Researcher: The target is a DUF3263 domain-containing protein from Microbacterium: MPTVPELFAFENQHPRHTSHKEMLIVDELGLAPARYYQLLNHAAGSLEGVQLDPILCRRVTHSRLVRDDRPAS

The starting binder is an antibody Fv: VH: EVQLVQSGAEVKKPGESLKISCKGSGYNFADYFIGWVRQMPGKGLEWMGIINPSESGTRYSPSFQGQVTISADKSITTAYLQWSSLKASDTAMYYCARLRNPLIMAYWGQGTLVTVSS VL: DIVMTQTPLSSPVTLGQPASISCRSSQSLYLSDDISGLSWLQQRPGQPPRLLIYDASNRFSGVPDRFSGSGAGTDFTLKISRVEAEDVGVYYCMQDLQPPGTFGGGTKVEIK

Structure prediction before any mutation:
């Protein structure tokens, strides 16, 4: 299980989603790409993540602005 | 809709304790930080600190570290700001806000006026 | 802490005329491309603050298009294209890039 610093180091090295990044997620982290993004999004919304790299957290969560404002069902 | 409802105005004497509340509704409470902001009479806004309700982790502005305690109770979707010993200088309006992405103060409570005088 | 400096302190404006408010940060607020971690808030008399602009230039839901934000890095501007009576209040910039967040000192917009 990668740590928050490990997830963030990987994302900073590979900021765009590409087929190459998907291969590296599997090869270097041992994760399915969907699981990687689940863990990354969770880390970017954590206090640990925000204290470690607030700029990355802001980038990772940027696209959630519209979806996160929907009411819970 | 996202709503933050704060507890009512307080009139206190120096040395007394106080805990004010901010109840969130219309969203998954644990998924977003809650921040607290002070506004002294006739003055601007001051960032006090934030809490992540899912882990109860807090981060304070240096000016407020050790001066107040921020806490949350997920079971009743409520965040708290508390003082163990109020001072006259604590007289102010206190706002809570729900943050997103993850630090944008997008939704605000109505405010709680705290008056501390002898 | 990132220091936010806001000018002017007071902006008396004739109804229907534009207003422009400046905000400068002590360090860069760049997030990526055209996005900076800078928000603009409006506080009408007797009301809580409300979010107007996030990421320097994005209007929040329900905010009229007469409000616009611009700038990047360290220098930011809020413009009101045609000031209306309900625009009276105090406007704050805020960096929300990193904790602790910090606010500008505020700019009072009033009708002259």
């Amino acid at each position: 299980m990668p740590t928050v610093p490990e997830l963030f180091a990987f994302e900073n090295q590979h900021p765009r989603h590409t087929s190459h990044k998907e291969m590296l997620i599997v090869d270097e982290l041992g994760l399915a790409p969907a699981r990687y993004y689940q863990l990354l999004n969770h880390a970017a919304g954590s206090l640990e993540g925000v204290q470690l790299d607030p700029i990355l957290c802001r980038r990772v969560t940027h696209s959630r602005l519209v979806r996160d404002d929907r009411p819970a069902s | 809709e996202v709503q933050l409802v704060q507890s009512g105005a307080e009139v206190k004497k120096p040395g007394e304790s106080l805990k004010i509340s901010c109840k969130g509704s219309g969203y998954n409470f644990a998924d977003y930080f809650i921040g607290w902001v002070r506004q002294m009479p006739g003055k601007g806004l001051e960032w006090m600190g934030i809490i992540n309700p899912s882990e109860s982790g807090t981060r304070y502005s240096p000016s407020f570290q050790g001066q107040v305690t921020i806490s949350a109770d997920k079971s009743i979707t409520t965040a708290y700001l508390q003082w163990s010993s109020l001072k006259a200088s604590d007289t102010a309006m206190y706002y809570c806000a729900r943050l997103r992405n993850p630090l944008i103060m997008a939704y605000w409570g109505q405010g709680t006026l705290v008056t501390v005088s002898s | 802490d990132i220091v936010m400096t806001q000018t002017p302190l007071s902006s008396p404006v004739t109804l229907g005329q534009p207003a422009s408010i400046s905000c400068r940060s002590s360090q860069s607020l760049y997030l990526s491309d055209d996005i900076s971690g800078l928000s603009w808030l409006q506080q009408r008399p007797g009301q809580p603050p409300r979010l107007l602009i996030y990421d320097a230039s994005n209007r929040f839901s329900g905010v009229p298009d007469r409000f616009s934000g611009s700038g990047a890095g360290t220098d930011f501007t809020l413009k009101i294209s045609r000031v209306e009576a309900e625009d009276v209040g105090v406007y704050y910039c805020m960096q929300d890039l990193q904790p602790p967040g910090t606010f500008g000192g505020g700019t009072k917009v009033e009708i002259k």

Where do they meet?

Modeller: Every structure and outcome here is computed, and none is measured in an assay. H: and L: mark the antibody's heavy and light chains, each numbered sequentially, and target residues have no prefix. The site is largely helical. The heavy chain covers G45, L47 and V50 and reaches L65 and D69, while the light chain lies against P54, I55, R58 and H62.

Researcher: What happens with H:N101I and L:D55H?

Modeller: Predicted affinity decreases sharply. In the starting design, H:N101 in CDR-H3 hydrogen-bonds to the T61 backbone, while L:D55 in CDR-L2 forms a salt bridge with R58 and a hydrogen bond with H62. The variant has no reliable placement. Losing the amide, the negative charge or both could be responsible.

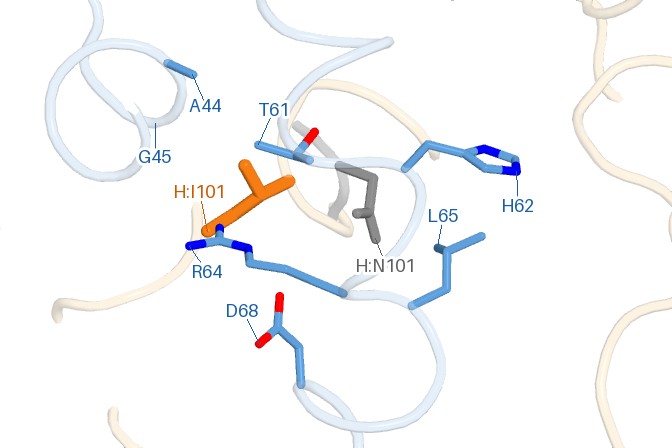
H:N101I near target T61, H62 and L65, with the old side chain gray, the new one orange and target residues blue. Dashes in these pictures mark polar contacts in a single prediction; the text counts only contacts that most of the models share.

Researcher: And L:P99L, in CDR-L3?

Modeller: It outperforms the start in silico and becomes the baseline. Proline touches V50, whereas leucine also reaches Q51, perhaps filling that surface better. Elsewhere, H:I50, H:N52 and H:R59 settle against L47, although the hydrogen bonds from H:N101 to the T61 backbone and from L:D55 to H62 disappear, as does L:L97's contact with I55.

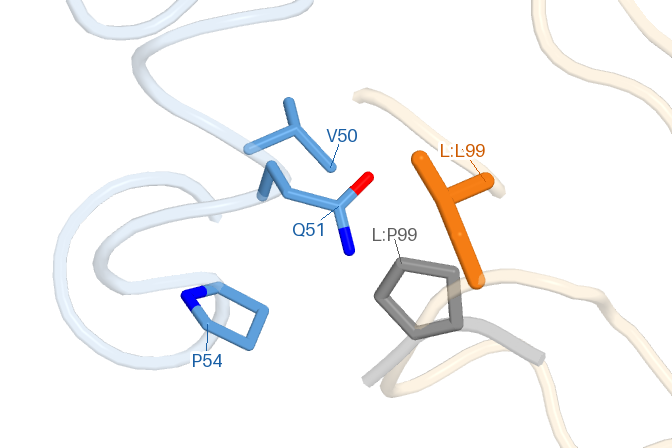
L:P99L beside target V50, Q51 and P54.

Researcher: How about H:R100K with L:G37Q?

Modeller: The calculation strongly disfavors the pair. H:R100 in CDR-H3 rests against L65 and D68 and pairs with D69, while L:G37 in CDR-L1 grazes R58. No dependable complex emerges afterward. Lysine keeps the positive charge, so crowding by glutamine near R58 is plausible, but the mutations are not separated.

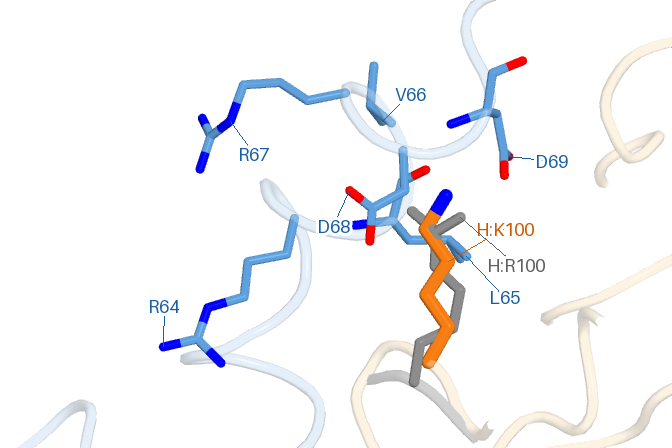
H:R100K alongside the target stretch from R64 to D69.

Researcher: What does L:F60N do?

Modeller: It is predicted to be neutral, and the baseline stays. This CDR-L2 phenylalanine only brushes D69, and asparagine makes no lasting contact, which suggests that the ring contributes little.

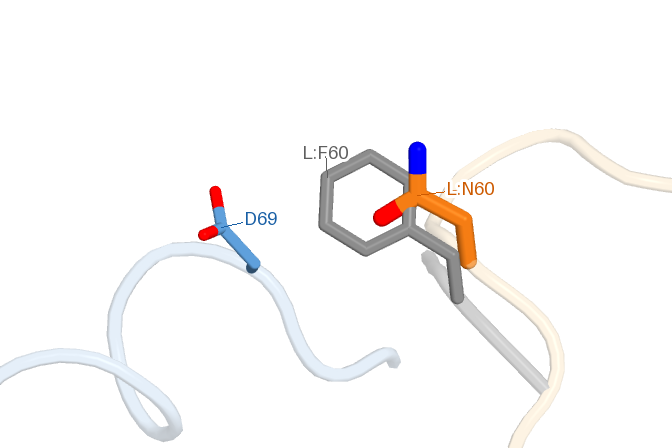
L:F60N with target D69.

Researcher: What about H:F33L together with H:N101S?

Modeller: That variant underperforms badly in silico. The H:F33 ring in CDR-H1 covers G45, L47 and V50. In this baseline, H:N101 hydrogen-bonds to T61 and the H62 backbone, and to R58 through its own backbone. The smaller replacements may fall short of those surfaces, though the variant's position is too uncertain to tell.

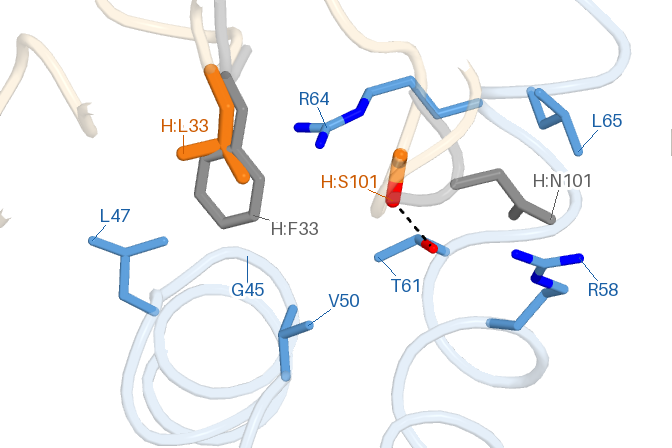
H:F33L and H:N101S among target G45, L47, V50, R58 and T61.

Researcher: And L:Y30W plus L:D96K?

Modeller: They are predicted to be severely damaging. L:Y30 in CDR-L1 only skims I55, but L:D96 in CDR-L3 holds R58 through a salt bridge and a backbone hydrogen bond. No convincing arrangement remains. Placing lysine beside a positively charged arginine is the likelier cause, although tryptophan's bulk may contribute.

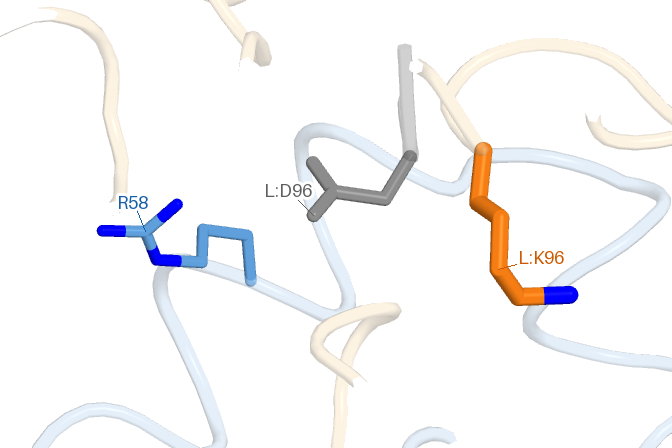
L:D96K with target R58.

Researcher: How does H:E55N fare?

Modeller: Predicted affinity decreases greatly. This CDR-H2 glutamate hydrogen-bonds to the L47 backbone, and with asparagine the antibody cannot be placed reliably. Here the effect belongs to a single mutation. The shorter, neutral side chain probably lacks the reach or charge to accept that bond well.

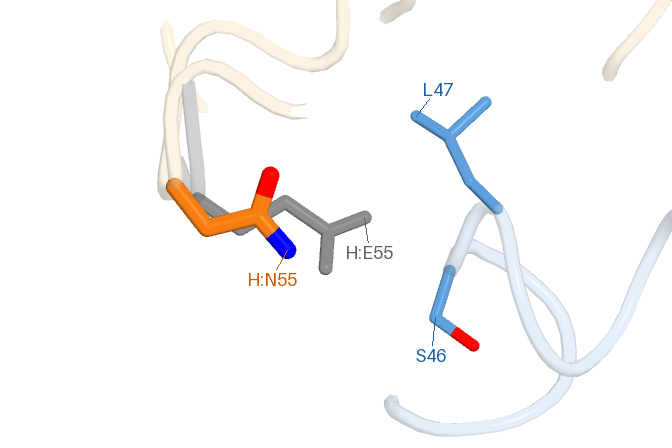
H:E55N next to target S46 and L47.

Researcher: What comes of L:I35E and L:L38Y, both in CDR-L1?

Modeller: The pair is favored by the calculation and joins the baseline. Neither original residue touches the target consistently at this stage. Glutamate now just reaches H62, tyrosine makes no persistent contact, and L:L97 gains packing against P54 and I55. An indirect adjustment of the loops is possible, but the direct contacts explain little.

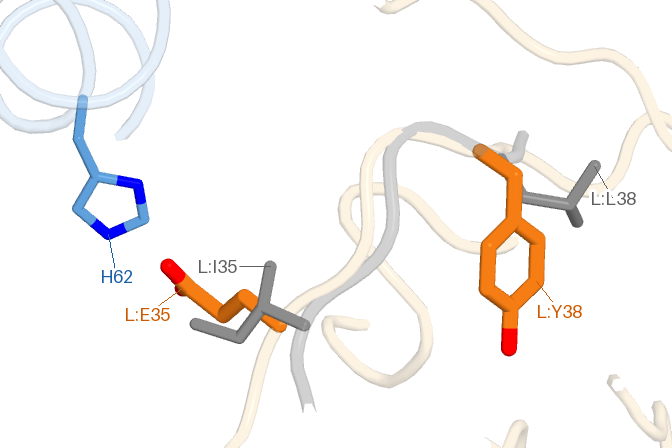
L:I35E and L:L38Y with target H62.

Researcher: And H:R100W with H:Y107F, in CDR-H3?

Modeller: They are predicted to be tolerated, with about the same result as the baseline, and are not kept. Tryptophan still lies against L65 but gives up arginine's hydrogen bond to that backbone and its salt bridge with D69. H:Y107F trades glancing contact with D68 and D69 for a light touch on P71. The salt bridge therefore looks dispensable.

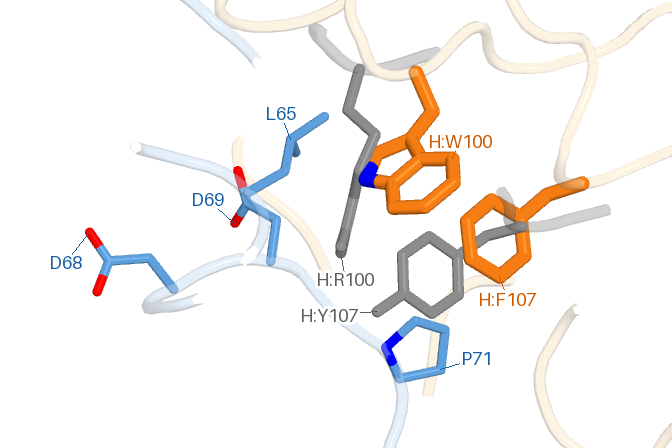
H:R100W and H:Y107F near target L65, D68, D69 and P71.

Researcher: What about H:N52H with H:R100I?

Modeller: Predicted affinity increases, making this the baseline. In CDR-H2, asparagine's packing against L47 gives way to a histidine hydrogen bond with the G45 backbone, and H:E55 gains contact with S46. H:I100 keeps none of arginine's contacts, H:Y32 loses its hydrogen bond to D68, and H:I50 and H:R59 ease off L47. The new backbone bond may outweigh those losses, though neither mutation can be credited alone.

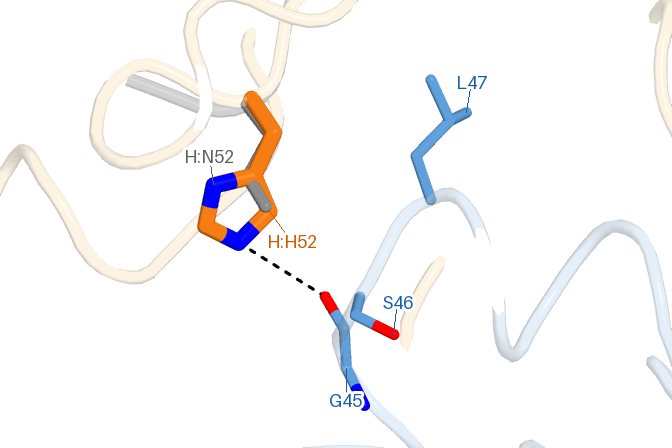
H:N52H beside target G45, S46 and L47.

Researcher: How do H:I50W and H:I104K compare?

Modeller: They are predicted to be highly deleterious. H:I50 in CDR-H2 sits at the edge of L47, and H:I104 in CDR-H3 leans on R58. The variant yields no trustworthy structure of the complex. Lysine could repel R58, and tryptophan could be too large for its space.

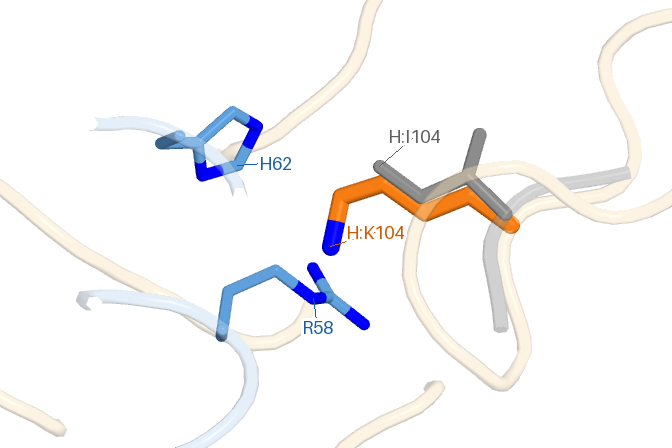
H:I104K near target R58 and H62.

Researcher: And H:F33R with H:T58V?

Modeller: This variant is heavily disfavored by the calculation. H:F33 spans G45, S46, L47 and V50, whereas H:T58 in CDR-H2 hardly reaches L47. The new contacts cannot be assigned with confidence, but putting a charge on that largely nonpolar patch seems the more probable problem.

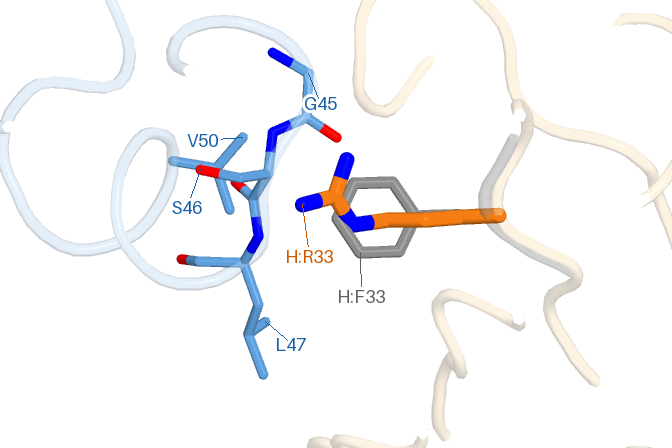
H:F33R with target G45, S46, L47 and V50.

Researcher: What is the effect of H:T58N and L:L97V?

Modeller: They underperform the baseline in silico. H:N58 grazes L47 as threonine does, and L:V97 in CDR-L3 keeps leucine's partners, P54 and I55. Valine may fit less snugly, but the unchanged contacts do not explain the decline.

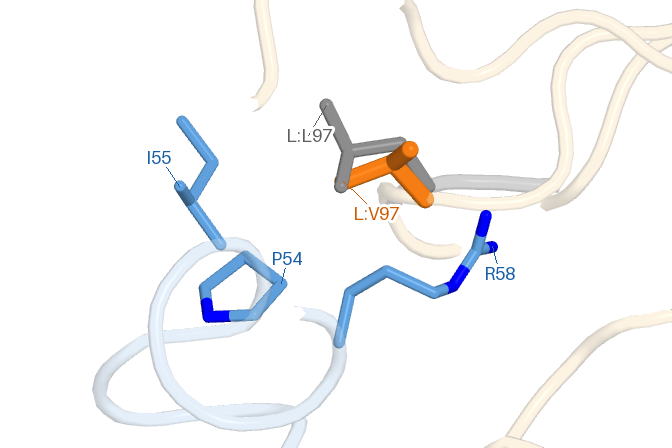
L:L97V beside target P54, I55 and R58.

Researcher: And L:D55N with L:L97D?

Modeller: Predicted affinity decreases steeply. L:N55 hydrogen-bonds to R58 and H62 but cannot make aspartate's salt bridge with R58. L:D97 only brushes the P54 and I55 surface that leucine covers. Hydrogen bonds from H:R59 to Q51 and from the H:N101 backbone to R58 also vanish. Lost charge pairing and lost hydrophobic packing may both matter.

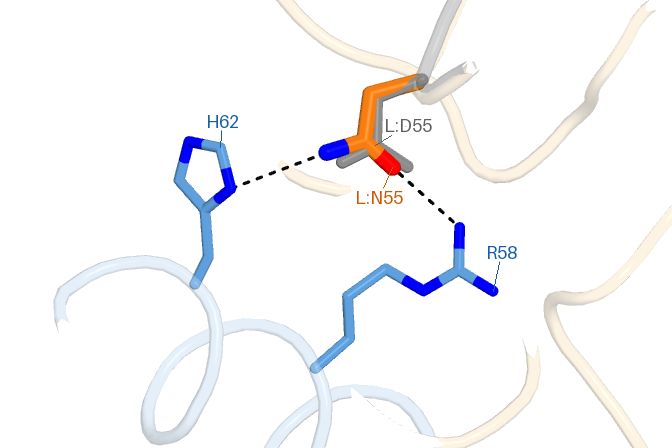
L:D55N with target R58 and H62.

Researcher: What about H:F33M with H:P102L?

Modeller: The calculation disfavors them. Methionine retains only L47 from the ring's broad footprint, while leucine in CDR-H3 adds T61 to proline's contacts with V50 and C57. H:I50, H:H52 and H:R59 gain packing against L47, but hydrogen bonds from the H:N101 backbone to T61 and from L:D55 to H62 are lost. The added packing may not compensate for giving up a flat ring and a rigid proline.

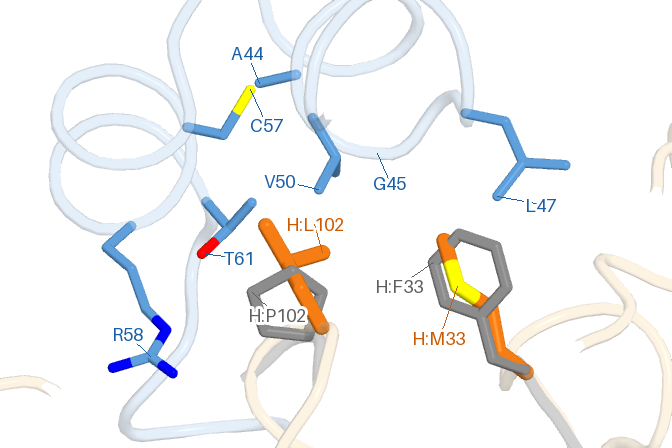
H:F33M and H:P102L among target G45, L47, V50, C57 and T61.

Researcher: Which design comes out best overall?

Modeller: The one carrying H:N52H, H:R100I, L:I35E, L:L38Y and L:P99L. It far outperforms the start in silico, and its interface is predicted with confidence. Its sequence is: VH: EVQLVQSGAEVKKPGESLKISCKGSGYNFADYFIGWVRQMPGKGLEWMGIIHPSESGTRYSPSFQGQVTISADKSITTAYLQWSSLKASDTAMYYCARLINPLIMAYWGQGTLVTVSS VL: DIVMTQTPLSSPVTLGQPASISCRSSQSLYLSDDESGYSWLQQRPGQPPRLLIYDASNRFSGVPDRFSGSGAGTDFTLKISRVEAEDVGVYYCMQDLQLPGTFGGGTKVEIK

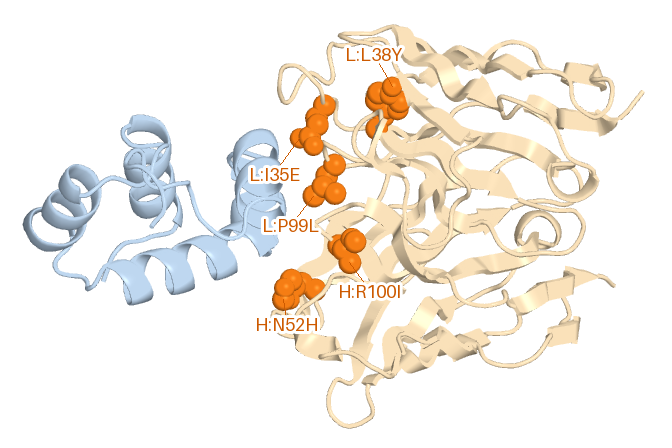
The final complex, with the target pale blue, the binder pale orange and side chains that differ from the start as orange spheres.

Researcher: So what does this target want from a binder?

Modeller: The predictions favor surrounding R58 with acidic side chains at L:D55 and L:D96 and nonpolar ones at H:I104 and L:L31. Nearby, they favor the polar H:N101, which hydrogen-bonds to H62 and, through its backbone, to R58 and T61.

Around G45 to V50, they favor an aromatic ring at H:F33 and partners for the target's backbone: glutamate at H:E55 and possibly histidine at H:H52. H:P102 and H:L103 cover V50, and L:L97 covers P54 and I55. Leucine is also preferred to proline at L:L99, although it is not among the final design's main contacts. Contact with D69 appears optional.

The calculations argue against positive charge near R58, charged residues on the nonpolar patches, and replacing H:E55 with a shorter, neutral side chain. The preferences at H:E55 and L:L99 rest on single mutations, while the others are inferred from paired changes or contacts and are less certain.